# Reading a Binder Interface on a Polysaccharide Deacetylase

## How the starting design sits

The target is a polysaccharide deacetylase family protein from Bacteroidota, possibly one domain of it. Enzymes of this family remove acetyl groups from sugar polymers.

Target sequence: MSTGISILLYHQIGEEPGKHTNLDCFCSVEEFRLQMEYLRDSKKQVVSLAGAIQRMASNREIKNELVVLTFDDGCERFYDLTFPILNQFGFLCTIYPVAGCLGKPASWGKIQNPDLKILSSKKIRELSDMGVEIGAHTMNHYKLTELRNEVAYQEIYESKDLLQEITGREVNSFSYPHGAYNPTIIKMVEEMEFTNAVSCIEGNAENCRSIFELPRKYITYFDGIEVFKDKIKNNGSKAISTF

The binder is a small protein of 76 residues.

Starting design: MFKFLKKFWKGWSVLRRQNPDFLRDGGSFDEFVAYLRENFLDDDDFDEDDPEQRELLARLKAMFEAGEFPSYSRDR

Co-folded model of the target and the binder:
């Protein structure tokens, strides 16, 4: 039984990390290319997030291991470094821009670091027109569990609304900033008609408790190609025959 | 509460697009609430006599006066 759906979690792709770069949220473009070459040369199939969810819901046997590529924050270098590589390989992906920071430096963690800029609305529209799925990642990247409900609601609602206006397309997927959520936050996401949400829980997506808590596999600066291959092997899931 | 908040933020989204100069022209929270009541809220969506709902509205007003409502941006 093939149960291997790996949703990969990337953040920033770049040539070299800067002095203030969070290495847990960085993957060199050189290593990223090696990872994409491995995906092309393996029997794994790169699919859209929606496609992976549909296959989970259909209970159809999955003959190949599936990989979904996701990118949090909406880092500007996605446009000129990451997307050309994905396009060269014909790979689908989902990005989750922080909608309150479009075209500006990130303002939640490294707000004094001009090297970490968020995609502009124009570039987001262009990427969407070229087949990149745009998901939401709140307006300001706060930990939603630390906010009053009305503030958390605004953060989620406004991000979806703005990104739909920019792209002219539905924004169906959400990513919880810092992986911080609780049952109340999930209810907000469901009520706003998102169809799924991704988390920072490590694991295979088919083992999720809910499609609003999809596990992902985190990719960092420290993950060489052999660690990458090991992360996407799905070797820990053969004891769980869940559908 | 989420039903009211959904209508509240939908109303703000519509207002800031139709009147992008609302904040620059000195538009007040009370003017926005009046707009909400006229165009988005049903009679049962908000009860001014409920202390919890009054406190929620006061917190939303504080957010507005602190500049925490998104404005219509030229970056569109």
């Amino acid at each position: 039984m093939s149960t291997g759906i790996s949703i990969l979690l990337y953040h920033q792709i770049g040539e070299e990390p800067g002095k203030h770069t969070n290495l847990d949220c960085f993957c060199s473009v050189e290593e990223f290319r090696l990872q994409m070459e491995y995906l092309r040369d393996s029997k794994k199939q790169v699919v859209s997030l929606a496609g992976a969810i549909q296959r989970m819901a259909s209970n159809r046997e999955i003959k190949n291991e599936l990989v979904v590529l996701t990118f949090d924050d909406g880092c500007e270098r996605f446009y000129d470094l990451t997307f050309p590589i994905l396009n060269q390989f014909g790979f689908l992906c989902t990005i989750y821009p922080v909608a309150g920071c479009l075209g500006k430096p990130a303002s939640w963690g490294k707000i004094q670091n001009p090297d970490l800029k968020i995609l502009s609305s124009k570039k987001i529209r262009e990427l969407s027109d070229m087949g990149v799925e745009i998901g939401a990642h709140t307006m300001n990247h706060y930990k939603l569990t630390e906010l009053r409900n009305e503030v958390a609601y605004q953060e989620i609602y406004e991000s979806k609304d703005l990104l739909q206006e920019i792209t002219g397309r539905e924004v169906n997927s959400f990513s919880y900033p810092h992986g911080a959520y609780n049952p109340t936050i999930i209810k907000m996401v469901e009520e706003m008609e998102f169809t799924n949400a991704v988390s920072c829980i490590e694991g295979n997506a088919e083992n999720c408790r809910s499609i609003f808590e999809l596990p992902r596999k985190y990719i960092t600066y420290f993950d060489g190609i052999e660690v990458f291959k090991d992360k996407i092997k799905n070797n820990g899931s053969k004891a769980i025959s869940t559908f | 509460m989420f039903k009211f908040l959904k209508k509240f933020w939908k109303g703000w989204s519509v207002l800031r697009r139709q009147n992008p100069d609302f904040l620059r022209d000195g538009g007040s929270f009370d003017e926005f609430v009046a707009y909400l009541r006229e165009n988005f809220l049903d009679d049962d969506d908000f009860d001014e006599d409920d202390p919890e709902q009054r406190e929620l509205l006061a917190r939303l007003k504080a957010m507005f006066e602190a500049g925490e409502f998104p404005s219509y941006s030229r970056d569109r």

Everything below, structures and outcomes alike, is computed; nothing has been measured, and whether any of these designs really binds is unknown.

In the predicted complex, two binder helices and a loop lie against the target. Helix 1 does much of the work. Its Phe2 nestles among target residues Tyr153, Thr184, Lys187, Met188 and Glu191, and Trp9 covers Tyr153, Gln154 and Tyr157. Further along, Arg16 and Arg17 form salt bridges with target Asp161, and Arg17 also pairs with Glu165. Helix 3 brings Leu56, Arg59 and Leu60 to target Glu150, and Met63 to Val151. The loop after helix 3 adds a backbone hydrogen bond from Glu68 to Gln154, and Pro70 rests on Glu158. This face of the target is rich in acidic residues, with a few greasy and aromatic ones among them.

Each round changes the best design so far and is compared with it.

## Glu150, Asp161 and the end of helix 1

Pick the right word for the predicted binding of the Leu56His variant, changed on helix 3: stronger or weaker?

Weaker. In the best design so far, Leu56 packs against target Glu150. With His56 the model no longer places this residue with confidence, so no replacement contact can be read. A likely reason is that a polar ring is a poorer fit here than a compact, greasy side chain. The starting design remains the best so far.

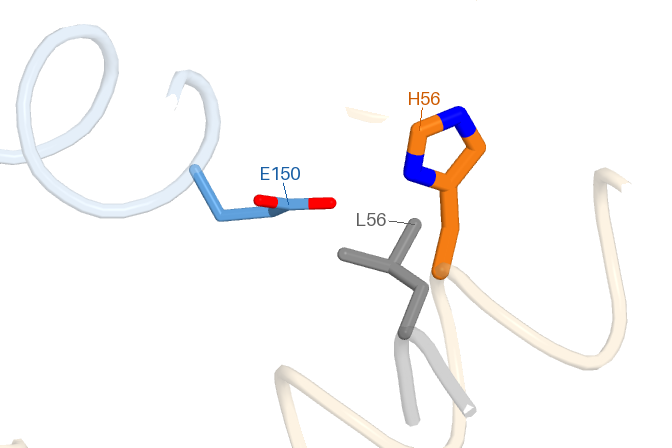
Close-up of Leu56His near target Glu150, with the old side chain in gray, the new one in orange and the target's residues in blue. Dashes in these pictures mark polar contacts in a single prediction; the discussion ignores those that don't recur across predictions.

What change in predicted affinity results from Arg16Leu, on helix 1?

Predicted affinity falls, and by a large margin. Arg16 makes a salt bridge with target Asp161. Leucine carries no charge, so it cannot make that bridge, and the model gives no dependable position for it. Losing a positive charge beside an acidic residue probably accounts for much of the drop. The mutation is not carried forward.

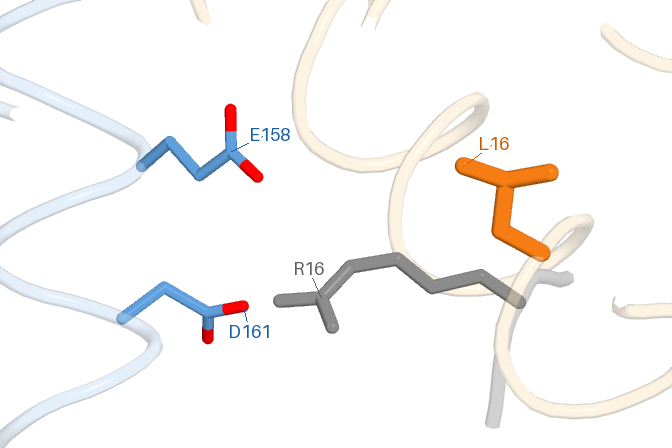
Close-up of Arg16Leu, with target residues Glu158 and Asp161.

How would you categorise Lys6Met, near the start of helix 1: affinity-enhancing, affinity-reducing or affinity-neutral?

Affinity-neutral, by prediction. Lys6 packs on target Tyr153 and forms a salt bridge with Glu193. Met6 keeps the packing but gives up the bridge. Meanwhile, the backbones of binder Met1 and Phe2 gain hydrogen bonds to target Glu191, which may offset the loss. The best design so far keeps its lysine.

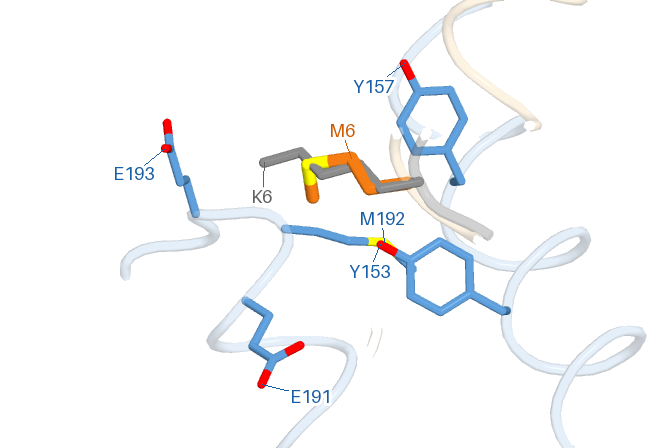
Close-up of Lys6Met, with target residues Tyr153, Tyr157, Glu191, Met192 and Glu193.

## The tail and the aromatic patch

Does Tyr72Ala, in the loop near the binder's C-terminal end, raise, lower or preserve predicted binding to the target?

It preserves it. Tyr72 has no steady contact with the target in this design, and neither does Ala72. Removing a large aromatic ring that isn't touching anything on the target would be expected to cost little. The tyrosine stays in the best design so far.

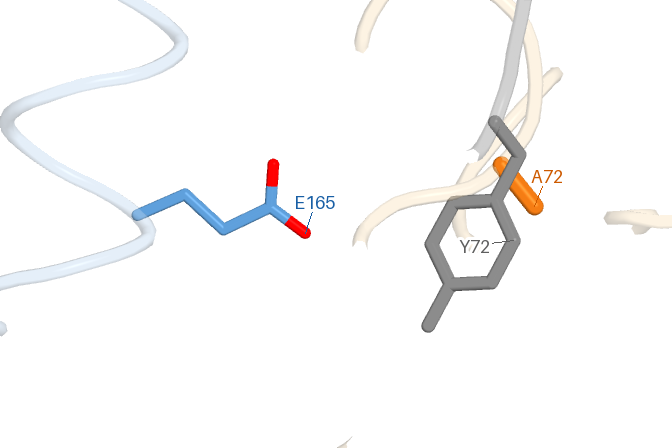
Close-up of Tyr72Ala, with target residue Glu165.

What verdict describes the predicted binding consequence of Trp9Ile, in the middle of helix 1?

Decline. Trp9 spreads over target Tyr153, Gln154 and Tyr157. Ile9 is greasy too, but it is much smaller and has no ring, and its placement is too uncertain to read contacts from. The loss of broad aromatic surface beside two tyrosines is the probable cause. Trp9 is retained.

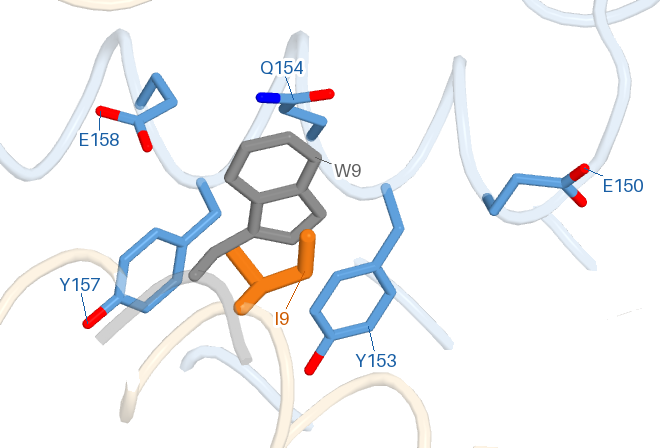
Close-up of Trp9Ile, with target residues Glu150, Tyr153, Gln154, Tyr157 and Glu158.

## Arg148 with Glu150, and Asp161 with Glu165

Say we engineer Arg59Lys into helix 3 of the binder. Is the predicted result a gain, a loss or no real change in binding?

Loss. Arg59 forms a salt bridge with target Glu150 and packs on both Glu150 and Arg148, although its charge matches that of Arg148. Lysine keeps the positive charge, yet the model cannot settle its position. Charge alone therefore seems insufficient, and arginine's larger, flatter head group may matter. The best design so far is unchanged.

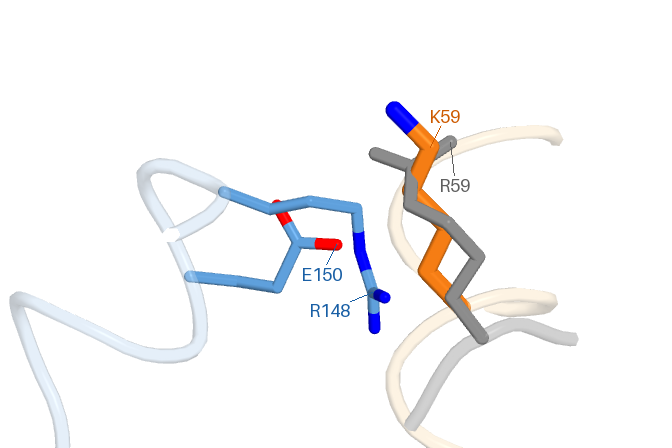
Close-up of Arg59Lys, with target residues Arg148 and Glu150.

Would you expect the Leu60Met variant, one residue further along helix 3, to show stronger or weaker predicted binding?

Neither; the two come out about equal. Leu60 packs on target Glu150, while Met60 makes only slight contact with it. Neighbouring Arg59 also loses its packing on Glu150. These small losses hardly register in the prediction, perhaps because one greasy side chain has replaced another. Leu60 stays.

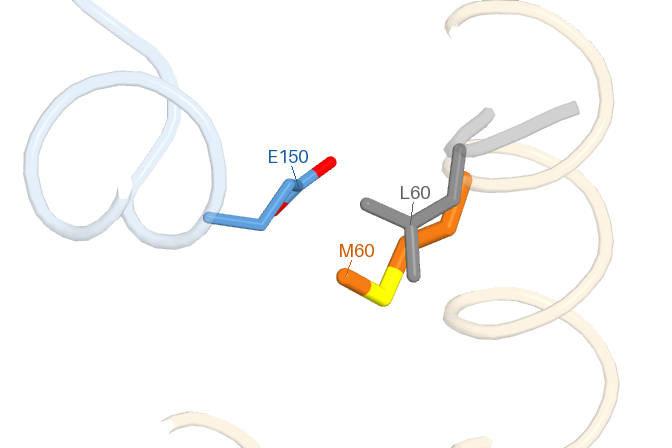
Close-up of Leu60Met, with target residue Glu150.

How does predicted affinity change with Arg17Tyr, on helix 1?

It falls steeply. Arg17 has salt bridges with target Asp161 and Glu165, and it packs on Glu165 as well. Tyrosine offers a ring but no positive charge, and the model finds no reliable placement for it. Between two acidic residues, the missing charge is the likeliest explanation. The arginine remains.

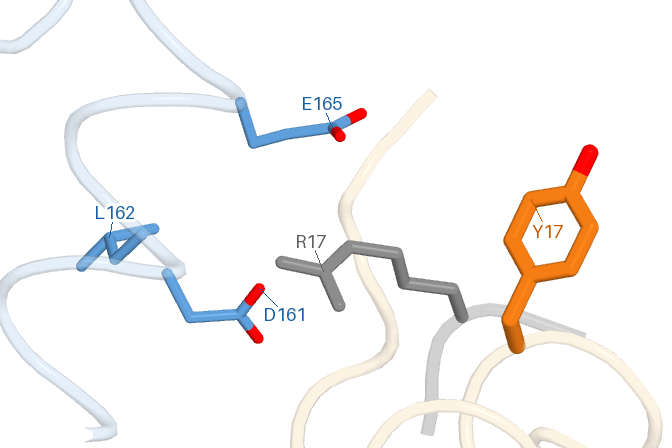
Close-up of Arg17Tyr, with target residues Asp161, Leu162 and Glu165.

Now categorise Arg59Gln, back on helix 3: affinity-enhancing, affinity-reducing or affinity-neutral?

Affinity-reducing, according to the model. The salt bridge to target Glu150 and the packing on Arg148 and Glu150 are again at stake. Glutamine is polar but uncharged, so it cannot form the salt bridge, and its predicted position is unsure. That missing charge plausibly weakens this corner. Arg59 is kept in the best design so far.

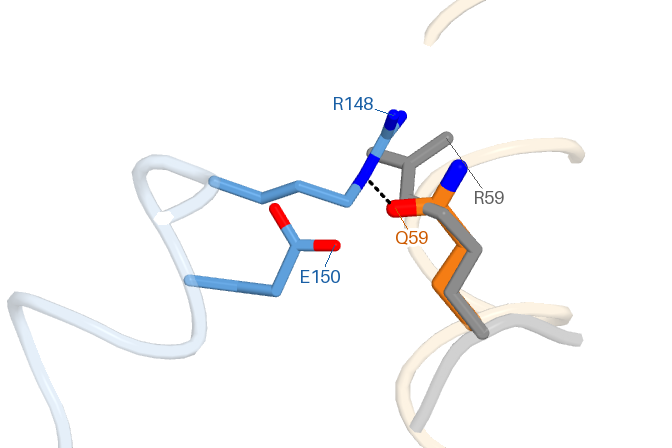
Close-up of Arg59Gln, with target residues Arg148 and Glu150.

Does Arg17Asn raise, lower or preserve predicted binding?

It lowers it. As before, Arg17 starts with salt bridges to target Asp161 and Glu165. Asparagine is short and neutral, and no trustworthy contacts emerge for it. Like tyrosine at this position, it lacks the positive charge that suits two acidic neighbours, which probably explains the decline. The best design so far stands.

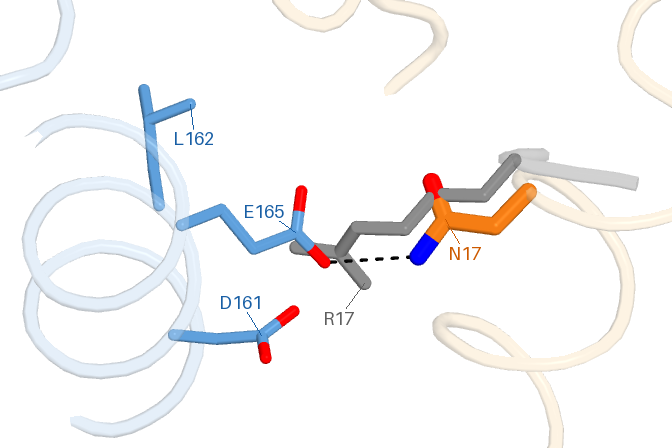
Close-up of Arg17Asn, with target residues Asp161, Leu162 and Glu165.

## Helix 2 and the Val151 side of helix 3

What verdict sums up the predicted effect of Phe40Val, on helix 2?

None. Neither Phe40 nor Val40 has a steady contact with the target. Elsewhere, binder Met63 gains packing on target Gln154 while Lys6 loses its packing on Tyr153. These shifts may roughly cancel. The mutation is not carried forward.

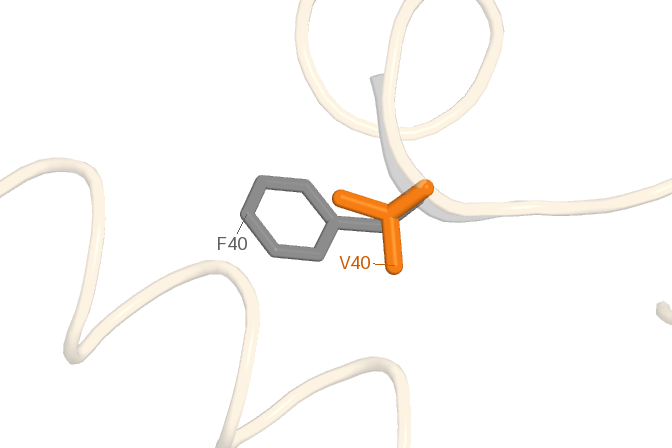
Close-up of Phe40Val, where no target residue is close enough to be drawn.

Say Leu56Tyr goes into helix 3. Gain, loss or no real change in predicted binding?

Loss. Leu56 gives up its packing on target Glu150, and Tyr56 has no confidently predicted position to replace it. Histidine met the same difficulty here. Both bring a ring with polar character where leucine is compact and greasy, so shape, polarity or both could be responsible. Leu56 remains.

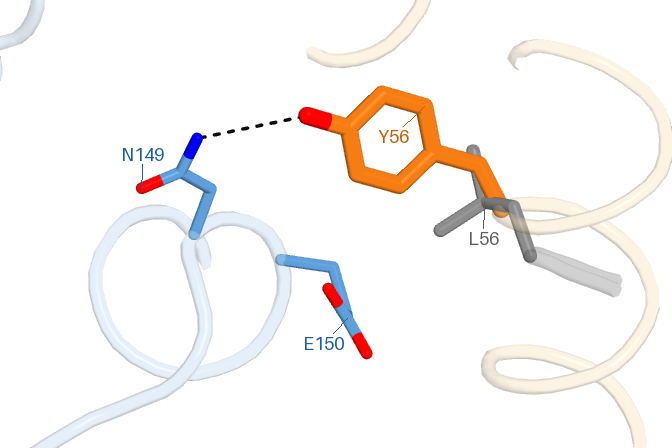
Close-up of Leu56Tyr, with target residues Asn149 and Glu150.

Is the Met63Ile variant, also on helix 3, predicted to bind more strongly or more weakly?

Much more weakly. Met63 packs on target Val151. Isoleucine is greasy as well, but its side chain is shorter and branches close to the backbone, and the model does not place it reliably. Reach therefore seems to matter here, beyond greasiness alone. The best design so far keeps methionine.

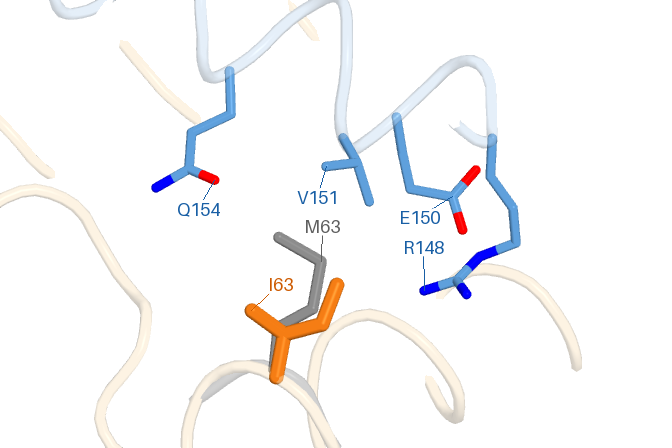
Close-up of Met63Ile, the variant laid onto the earlier design's pose, with target residues Arg148, Glu150, Val151 and Gln154.

## The loop after helix 3

How does predicted affinity respond to Glu68Lys, in the loop that follows helix 3?

It rises. The backbone hydrogen bond from residue 68 to target Gln154 is present before and after. Phe2 gains a backbone hydrogen bond to target Glu191 but loses its packing there, and Lys6 loses its packing on Tyr153. The contacts don't clearly explain the gain; replacing a negative charge with a positive one opposite an acidic surface may help. This variant becomes the best design so far.

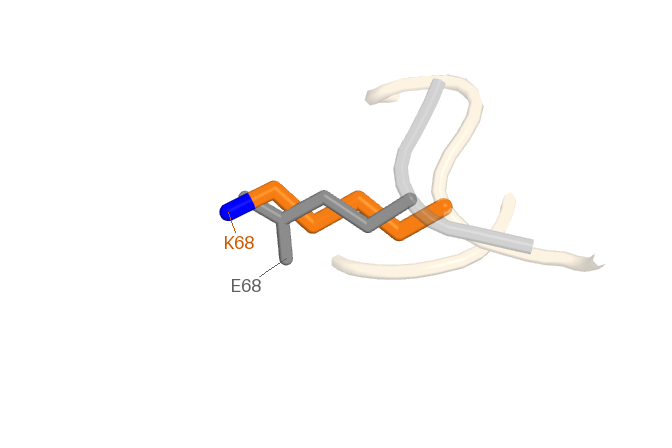
Close-up of Glu68Lys, where no target residue is close enough to be drawn.

With Lys68 in place, how would you categorise Pro70Ser, two residues along the loop: affinity-enhancing, affinity-reducing or affinity-neutral?

Affinity-enhancing, the model predicts. Pro70 packs on target Glu158, whereas Ser70 makes a backbone hydrogen bond to it. Further along, binder Tyr72 now packs on Ile166, and the backbone of Arg74 bonds to Glu165, though Arg74 also comes near the like-charged Arg125. Serine restrains the backbone less than proline does, which may let the tail settle. Ser70 joins Lys68 in the new best design so far.

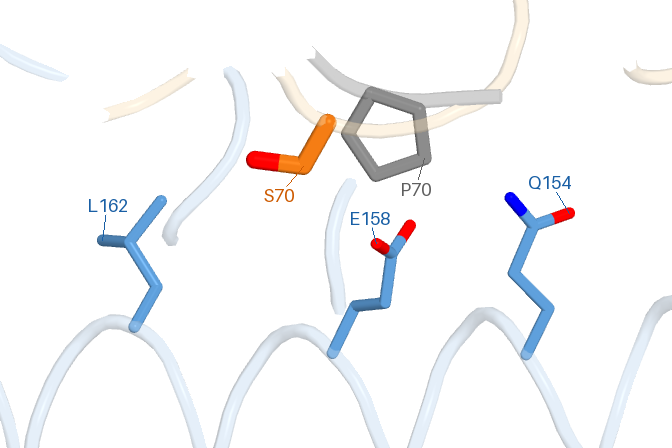
Close-up of Pro70Ser, with target residues Gln154, Glu158 and Leu162.

## Helix 3 and helix 1 beside the rebuilt loop

Does Met63Arg, on helix 3, raise, lower or preserve predicted binding?

It raises it. In the current best design, Met63 packs on target Val151 and Gln154. Arg63 still packs on Val151 and now makes a hydrogen bond to Gln154, while nearby Arg59 loses its packing on Glu150. A long side chain that is also polar appears to suit this mixed spot, where the shorter isoleucine did not. Arg63 is carried forward with Lys68 and Ser70.

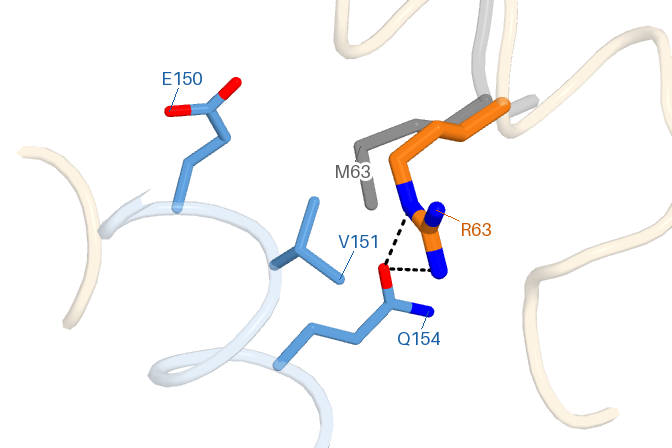
Close-up of Met63Arg, with target residues Glu150, Val151 and Gln154.

What does Arg16Glu, on helix 1, do to predicted binding?

Decline, and a severe one. In this design Arg16 has salt bridges with both target Asp161 and Glu165. Glu16 keeps no steady contact, and binder Tyr72 loses its packing on Leu162. Putting a negative charge before two acidic residues should cause repulsion, a simple explanation for the large drop. Arg16 stays.

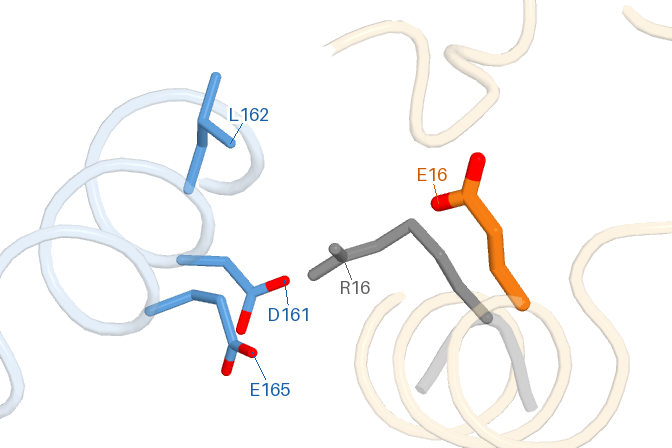
Close-up of Arg16Glu, with target residues Asp161, Leu162 and Glu165.

Say we engineer Arg59Trp into helix 3. Does the model see a gain, a loss or no real change in binding?

Loss. Arg59 packs on target Arg148 and has a salt bridge with Glu150. Trp59 packs on Arg148, Glu150 and Val151, but the bridge is gone. Leu60 also loses its packing on Glu150, and Arg63 its packing on Val151. The extra aromatic surface apparently doesn't make up for the lost charge pair and the disturbed neighbours. The best design so far is unchanged.

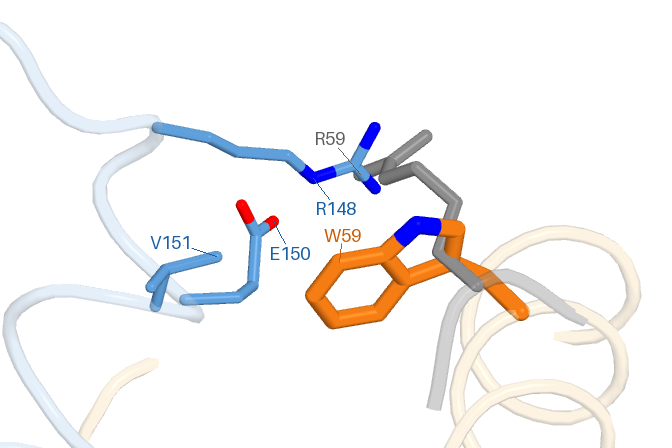
Close-up of Arg59Trp, with target residues Arg148, Glu150 and Val151.

## The finished complex

The overall best design is the start plus Glu68Lys + Pro70Ser + Met63Arg, and it is predicted to bind far more strongly than the start.

Final design: MFKFLKKFWKGWSVLRRQNPDFLRDGGSFDEFVAYLRENFLDDDDFDEDDPEQRELLARLKARFEAGKFSSYSRDR

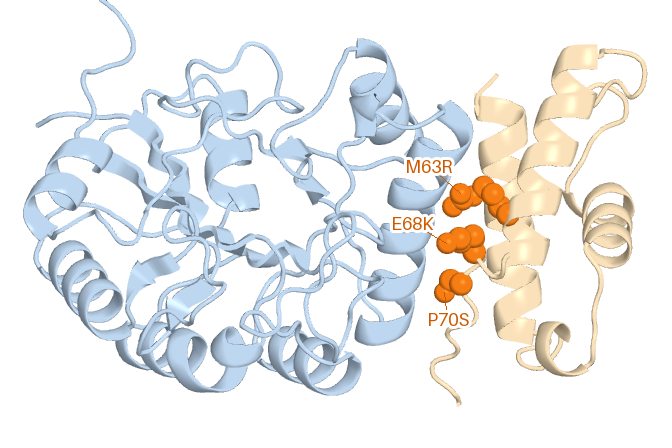
The whole final complex, with the target in pale blue, the binder in pale orange and the side chains that differ from the start shown as orange spheres.

## What this target wants from a binder

The predictions favor positive charge opposite the target's acidic residues. At positions 16 and 17, arginine faces Asp161 and Glu165; every replacement tried lacks the positive charge, and every one is predicted to do worse. Position 59 also favors arginine, but lysine's poor showing suggests that the head group matters as well as its charge. Lysine at 68 fits the same theme, though its side chain shows no contact that would prove the point.

Between the charges, the predictions favor a broad aromatic at position 9, over Tyr153 and Tyr157, and a compact greasy residue at 56, beside Glu150. Position 60 tolerates either leucine or methionine. Position 63 favors a long side chain, best of all arginine, which can pack on Val151 and hydrogen-bond to Gln154. In the loop, serine at 70 is favored over proline, along with a backbone bond to Glu158.

Some positions look more forgiving. Losing the salt bridge at position 6 costs little in the model, and position 40 has no steady contact to lose. Tyr72 seemed dispensable at first, but that test came before the loop changed; in the final design it packs on Leu162, Glu165 and Ile166, so the earlier result may no longer hold. Phe2, Leu5 and Ser13 also make contacts but were never varied, so their importance remains untested.

What the predictions advise against is removing the positive charge at 16 or 17, above all by placing a negative one at 16; trading the arginine at 59 for more surface; shrinking the aromatic at 9; and putting a short, branched side chain at 63.